# Side-chain replacements in a nanobody against an Hpt domain

The target was an Hpt domain from *Eubacterium*.

Target sequence: MDSRYGMLKDVGIDIIELTDNMGFDDKMIEYVFKAFLKDENFEKLCKSIECKDYETAFFAAHTLKGVLSNLAIKNLQLICSDIVEKLRHKDYDNIDCEFKEFCNMYNEIRDTIMEVYDE

Starting nanobody, numbered sequentially along the chain: QVQLQESGGGLVQAGGSLRLSCAASGSISSIDYAGWYRQAPGKEREFVAGIYEGEPDDYADSVKGRFTISRDNAKNTVYLQMNSLKPEDTAVYYCAVLVEEVDEDGGTTIGVLLYWGQGTQVTVSS

Backbone model:
């Protein structure tokens, strides 16, 4: 258990926030991160950005921001929040670099969660 | 936001029954987990009963066969039926829920938002 939390902490998941401030126990943490692996908003966001469907991208990014905040994935949540604000203000020409960084971090975090909890 | 209201506590003699209710209100898409916890004076909060969406009910060994957790999805309400109560069941009982919320932009968060109730006192006299 401790080594699993070490891996999650290494990719920017604030386990202390989850346990000490939000009141999660170990079983709840396992449940919500397994549920995160089934989240489709990242794929929807990627596809909608590729297709320049910025209205869909906004809703997917906004939903994903909430998911990341609730799981205390704070570094990724901060980048997601900035992408949401750029989409909200129709600042589409300034998203690409930040979106690439977001995708790289998302994939690293997802892969780590899979390694910890995928059986 | 989501708010939880617990009710149904009180004073009861050993062998009696009580039914606790935990009503969730607010912008809720679904309740993915609901559970009951209790804290007796001078003790740590402990798990009593819980139900994850799509999974069997779970109970602490000390309450198996006496307590039953259930939910009413139409009312977003979780219940704890407590039968054959003993003095050692005396505690403040708290409900906890993991919910999916509907945000103002029409999105939902997947079953990750944890809320706790304020607690309701159960006192079992011998």
């Amino acid at each position: 258990m401790d080594s699993r939390y070490g891996m999650l902490k290494d990719v920017g998941i604030d386990i202390i926030e989850l346990t000490d401030n939000m009141g999660f126990d170990d079983k709840m943490i396992e449940y919500v991160f397994k549920a995160f692996l089934k989240d489709e908003n990242f794929e929807k966001l990627c596809k909608s950005i590729e297709c320049k469907d910025y209205e869909t991208a906004f809703f997917a990014a906004h939903t994903l921001k909430g998911v990341l905040s609730n799981l205390a994935i704070k570094n990724l949540q901060l980048i997601c929040s900035d992408i949401v604000e750029k989409l909200r203000h129709k600042d589409y020409d300034n998203i690409d670099c930040e979106f690439k960084e977001f995708c790289n971090m998302y994939n690293e975090i997802r892969d780590t969660i899979m390694e910890v909890y995928d059986e | 936001q989501v708010q939880l209201q617990e009710s149904g506590g009180g004073l009861v003699q050993a062998g009696g029954s009580l039914r606790l209710s935990c009503a969730a209100s607010g912008s809720i898409s679904s309740i993915d987990y609901a559970g009951w916890y209790r804290q007796a004076p001078g003790k740590e909060r402990e798990f009593v009963a819980g139900i994850y969406e799509g999974e069997p009910d779970d109970y602490a060994d000390s309450v198996k066969g006496r307590f039953t957790i259930s939910r009413d999805n139409a009312k977003n309400t979780v219940y704890l039926q407590m039968n054959s109560l003993k003095p050692e069941d005396t505690a403040v009982y708290y409900c906890a829920v993991l919910v999916e919320e509907v945000d103002e932009d029409g999105g939902t968060t997947i079953g990750v938002l944890l809320y706790w109730g304020q607690g309701t006192q159960v006192t079992v006299s011998s």

All structures and binding effects were computed rather than measured.

## 1. Leu114→Asn

In the starting binder, Leu114 of CDR3 lay against target Phe24 and Met28. Predicted binding after its replacement with Asn was much weaker. No reliable complex emerged, probably because a polar amide suited these nonpolar neighbours poorly.

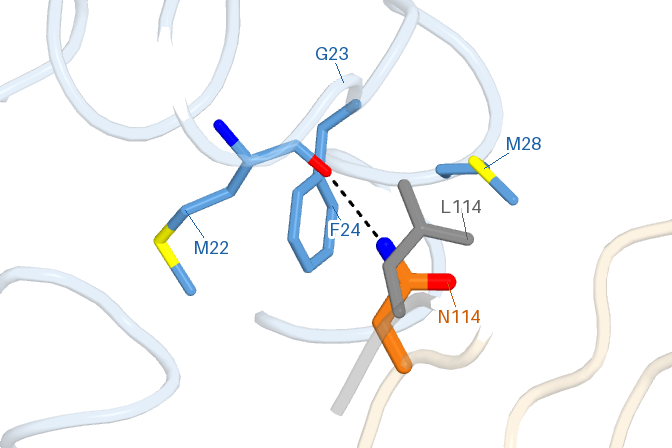
Leu114→Asn, with the old side chain gray, the new one orange, and target residues, including Phe24 and Met28, blue. Dashes in these pictures mark polar contacts in a single prediction; only those that persist from model to model count as bonds in the text.

## 2. Tyr33→Asp, Tyr52→Arg, Leu98→Phe

Binder Tyr33 (CDR1) touched target Met28, Tyr52 (CDR2) met target Lys27 and Tyr31, and Leu98 (CDR3) met target Val32. The mutant's predicted affinity fell far below that of the current lead, still the starting design. Its placement was uncertain. New charges or the bulkier Phe may have disrupted packing.

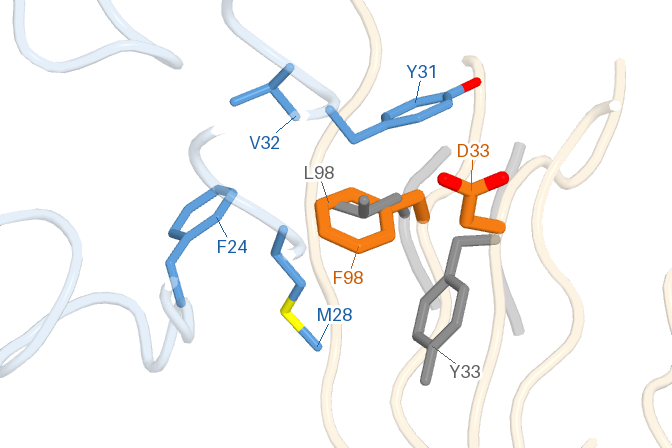
Leu98→Phe and Tyr33→Asp, overlaid on the earlier pose, near target Met28 and Val32.

## 3. Asp32→Val, Leu98→Arg, Asp105→Asn

Binder Asp32 (CDR1) touched target Tyr31 and Leu98 touched target Val32, while Asp105 (CDR3) had no steady partner. These replacements were predicted to hurt binding. No dependable pose resulted. Charged Arg beside a nonpolar surface was a plausible cause, though it was not tested alone.

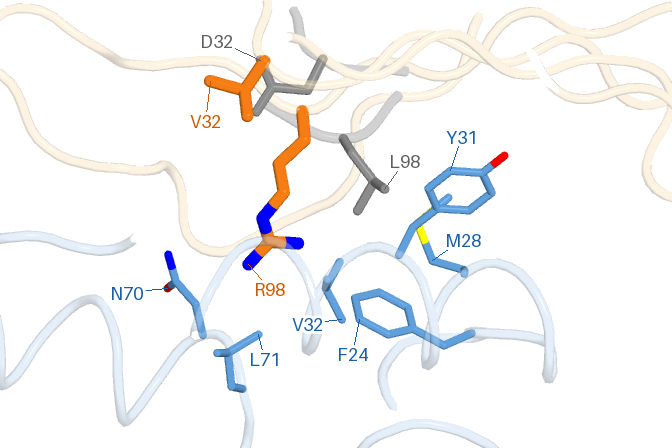
Leu98→Arg and Asp32→Val near target Tyr31 and Val32.

## 4. Leu113→Gly

Leu113 in CDR3 rested on target Asn70. Gly here was expected to weaken binding. The mutant had no clear binding mode, perhaps because Gly removed the packing side chain and loosened the loop.

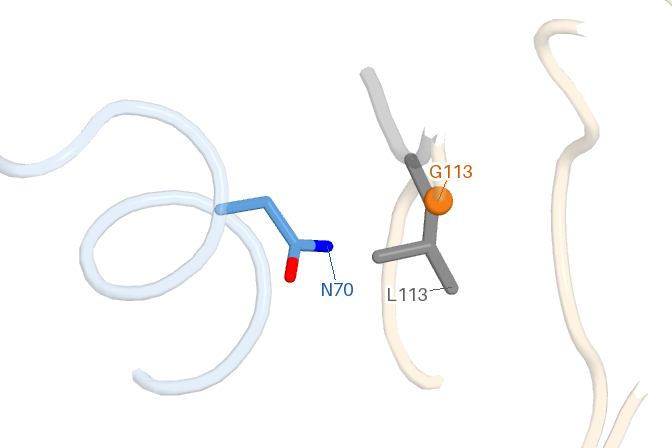
Leu113→Gly, overlaid on the earlier pose, beside target Asn70.

## 5. Gly107→Pro

Gly107 in CDR3 made no consistent contact with the target. With Pro in its place, predicted affinity was raised, and this mutant became the current lead. Pro107 also lacked a steady partner, but binder Leu98 gained contact with target Met28. Proline restricts the backbone and may have favored a useful loop shape.

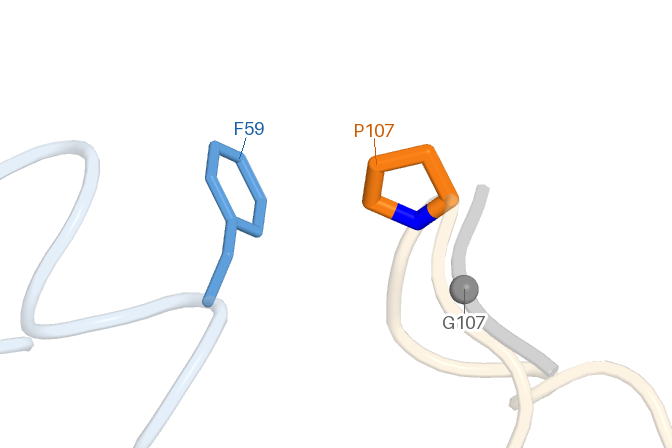
Gly107→Pro near target Phe59, with the old binder overlaid on the new pose.

## 6. Asp32→Tyr, Pro107→Trp, Thr108→Met

In the current lead, Asp32 hydrogen-bonded to target Tyr31, while Pro107 and Thr108 had no regular partners. Modelled binding after these replacements was much weaker. Tyr32 only grazed target Tyr31, Trp107 and Met108 found no steady contacts, and a salt bridge to target Lys27 passed from binder Glu55 to Asp58. Losing the hydrogen bond or proline's rigidity could have been responsible.

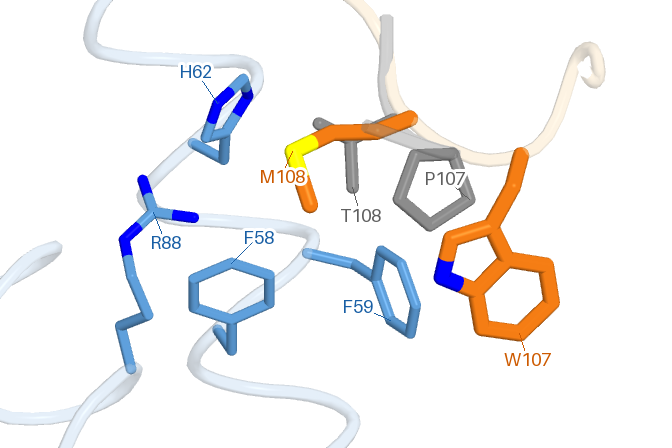
Thr108→Met and Pro107→Trp near target Phe59 and His62, with the old binder overlaid on the new pose.

## 7. Leu98→Ile, Gly111→Asn, Leu114→Ala

Within CDR3, Leu98 touched target Met28, Tyr31 and Val32, Gly111 had no steady contact, and Leu114 covered target Phe24 and Met28. Computed affinity diminished greatly versus the current lead. In a shifted pose, Asn111 hydrogen-bonded to target Asn70, but Ile98 lost target Tyr31 and Ala114 lost target Met28. The new bond apparently could not offset the lost packing.

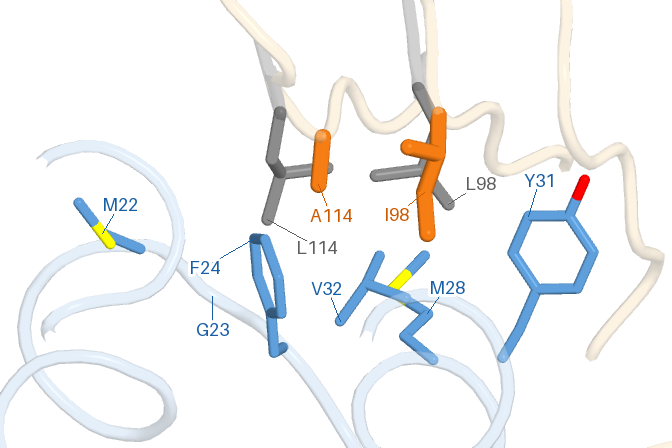
Leu98→Ile and Leu114→Ala near target Phe24, Met28, Tyr31 and Val32.

## 8. Tyr52→Asn

Binder Tyr52 lay against target Lys27 and Tyr31 and hydrogen-bonded to the backbone of target Met28. The change to Asn hurt predicted binding severely. The complex was poorly defined. Asn can form hydrogen bonds, but probably lacked the reach and broad packing face of Tyr.

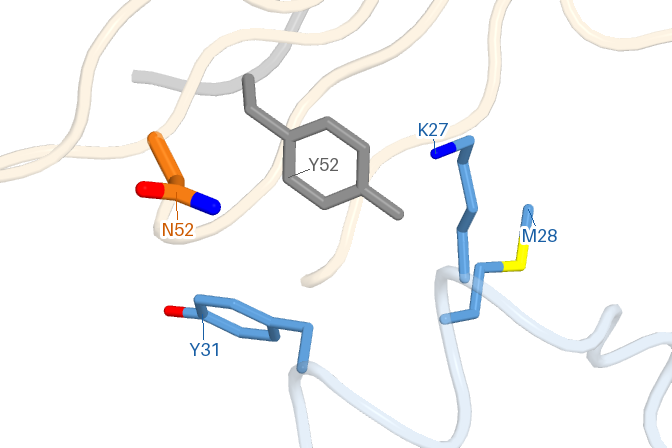
Tyr52→Asn near target Lys27, Met28 and Tyr31.

## 9. Thr108→Val, Thr109→Met, Leu113→Phe

Neither CDR3 threonine touched the target consistently, while Leu113 met target Asn70. Together, the replacements were expected to improve binding, and all were carried into the current lead. Phe113 reached target Val67 as well as Asn70, and Val108 and Met109 brushed target Asn41. The larger ring may have added nonpolar packing, although no replacement could be credited alone.

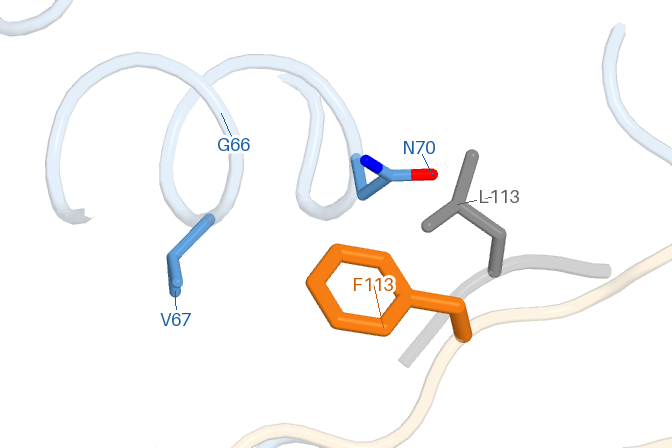
Leu113→Phe near target Gly66, Val67 and Asn70.

## 10. Leu114→Ala

Binder Leu114 still touched target Phe24 and Met28. Relative to the current lead, Ala here sharply lowered predicted affinity. Ala114 retained only target Phe24, the pose shifted, and binder Tyr52 and Glu55 lost their respective hydrogen bond and salt bridge. A methyl group seemed too short to anchor the binder on this patch.

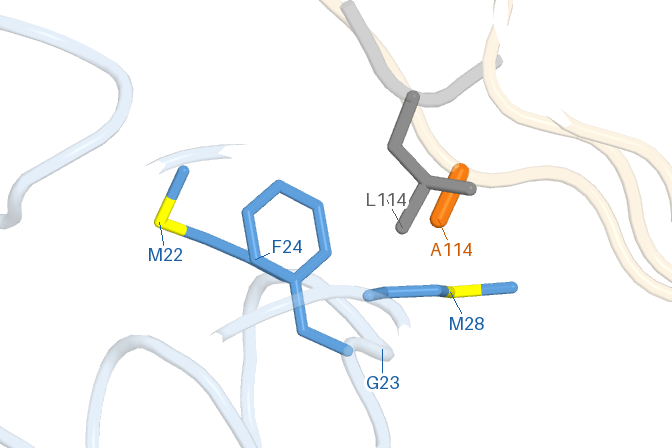
Leu114→Ala near target Phe24 and Met28.

## 11. Asp32→Thr, Tyr52→Ser, Pro107→Gly

Binder Asp32 and Tyr52 both touched target Tyr31 and supplied hydrogen bonds, whereas Pro107 had no steady partner. Predicted binding after these replacements was far weaker. The mutant could not be placed reliably. Loss of the Tyr52 ring may have mattered, as in mutant 8, but so might the other changes.

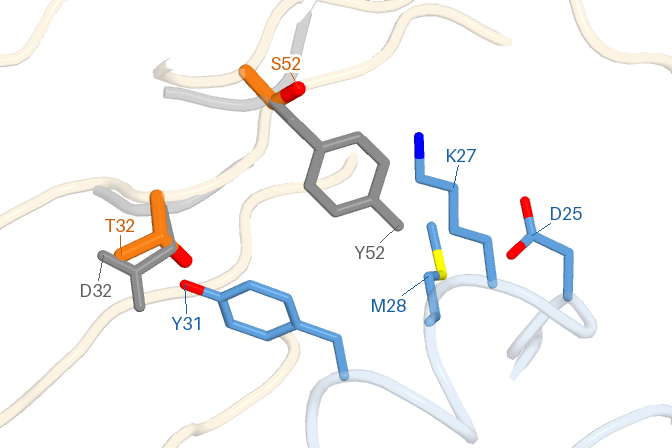
Tyr52→Ser and Asp32→Thr, overlaid on the earlier pose, near target Lys27, Met28 and Tyr31.

## 12. Phe113→Tyr

Binder Phe113 lay across target Val67 and Asn70. With Tyr, computed affinity dropped far below that of the current lead. Tyr113 kept target Asn70 but lost Val67, and binder Val112 lost target Tyr31. The added hydroxyl may have been too polar or bulky for the ring's previous position.

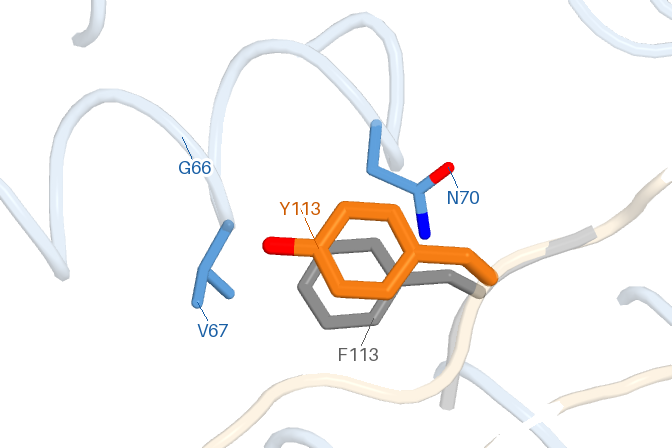
Phe113→Tyr near target Gly66, Val67 and Asn70.

## 13. Leu98→Asn

Binder Leu98 sat among target Met28, Tyr31 and Val32. The change to Asn was predicted to hurt binding greatly. No trustworthy pose remained. Because Asn is branched like Leu and only somewhat smaller, its polarity was the likely problem.

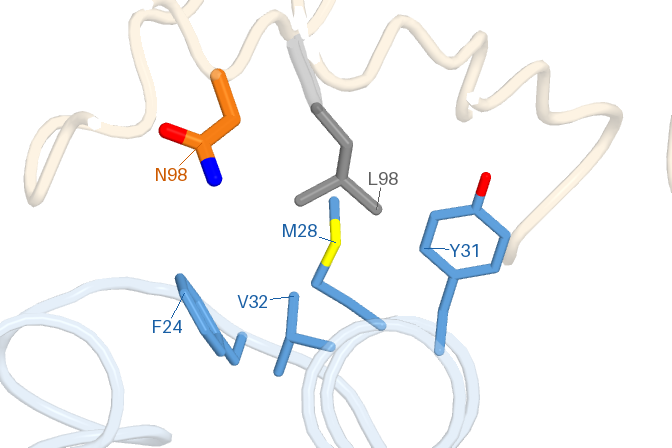
Leu98→Asn near target Phe24, Met28, Tyr31 and Val32.

## 14. Pro107→Arg, Ile110→Gln, Val112→Ala

In CDR3, Pro107 lacked steady contacts, Ile110 grazed target Asp39, and Val112 touched target Tyr31, Val32 and Ala35. These replacements were expected to weaken binding. Arg107 brushed target Phe59 and Gln110 settled against target Asp39. Ala112 gained a backbone hydrogen bond to target Asn70 but lost target Val32 and Ala35. Reduced packing or a looser loop may have outweighed the gains.

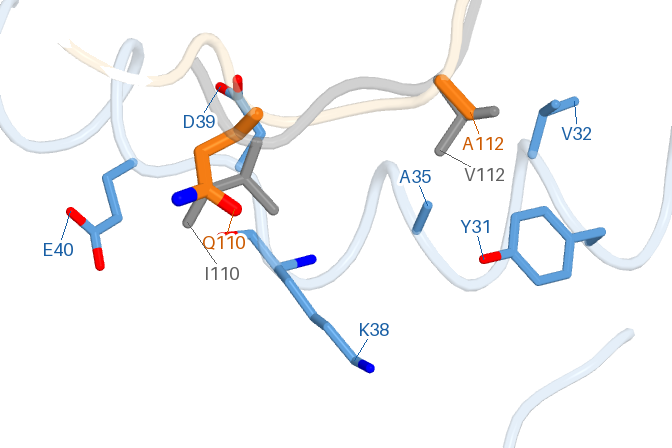
Ile110→Gln and Val112→Ala near target Tyr31, Val32, Ala35 and Asp39.

## 15. Glu100→Ile

Glu100 in CDR3 had no consistent target partner. With Ile there, predicted affinity was raised greatly, and the mutant became the current lead. Ile100 nestled against target Tyr31 and Val32. The pose shifted, adding a hydrogen bond from framework Tyr37 to target Asp25 and another between the backbones of Pro107 and target Glu40. Binder Leu98 exchanged target Met28 for Phe24. Replacing a charge with a branched hydrocarbon probably extended the nonpolar interface.

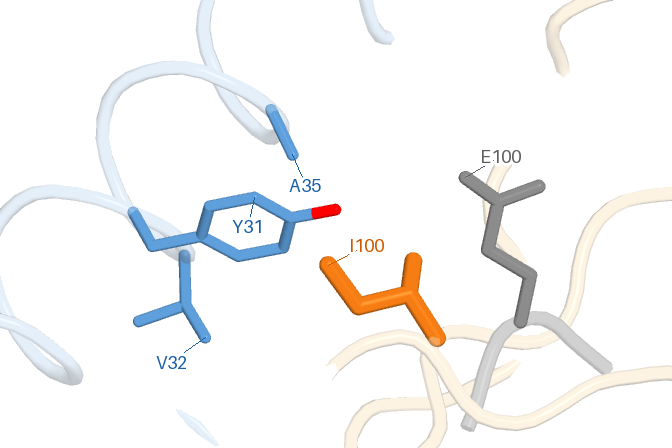
Glu100→Ile near target Tyr31, Val32 and Ala35.

## 16. Leu114→Ala

Binder Leu114 now touched target Gly23, Phe24 and Met28. Modelled binding after replacement with Ala was much weaker. Ala114 kept only target Phe24, binder Asp32 and Tyr52 lost their hydrogen bonds, and binder Tyr37 lost target Met28. Even with Ile100 present, the interface appeared to depend on leucine's reach.

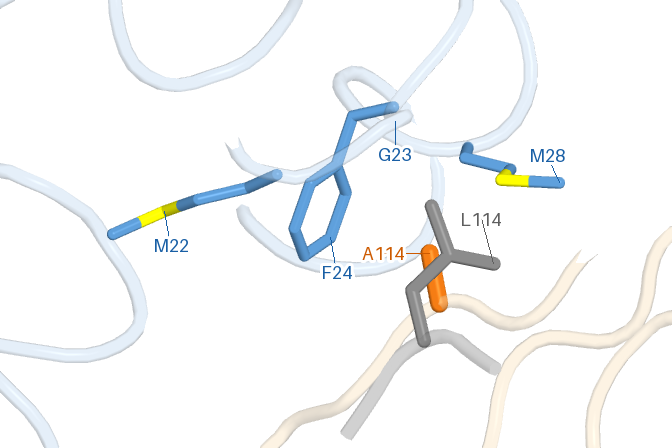
Leu114→Ala near target Gly23, Phe24 and Met28.

## What the predictions favor

Mutant 15 was the best design, predicted to bind far better than the start. It carried Glu100→Ile, Gly107→Pro, Thr108→Val, Thr109→Met and Leu113→Phe.

Final sequence: QVQLQESGGGLVQAGGSLRLSCAASGSISSIDYAGWYRQAPGKEREFVAGIYEGEPDDYADSVKGRFTISRDNAKNTVYLQMNSLKPEDTAVYYCAVLVIEVDEDGPVMIGVFLYWGQGTQVTVSS

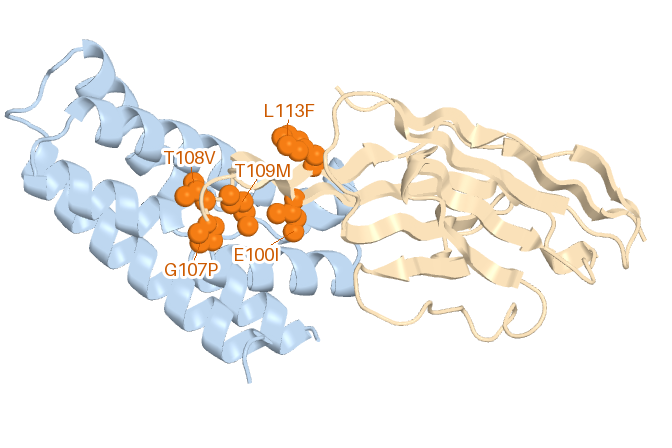
The final complex, with the target pale blue, the binder pale orange and the replaced side chains as orange spheres.

The predictions favor covering target Phe24, Met28, Tyr31 and Val32 with aliphatic side chains, here binder Leu98, Ile100, Val112 and Leu114. Around these, binder Tyr33, Tyr37 and Tyr52 supply aromatic packing, while Asp32, Tyr37 and Tyr52 provide hydrogen bonds and Glu55 pairs with target Lys27.

Elsewhere in CDR3, they favor rigid Pro107 and the nonpolar combination of Val108, Met109 and Phe113. In the final model, Val108 met target Glu40 and Asn41, and Met109 lay against target Ala35, Phe36, Asp39 and Val67, although Phe113 was no longer among the main contacts.

They disfavor small or polar residues at binder position 114, polarity at 98, charged Glu at 100, loss of the ring at 52, and Gly or Tyr at 113. New hydrogen bonds are not expected to rescue a design that gives up the central nonpolar packing.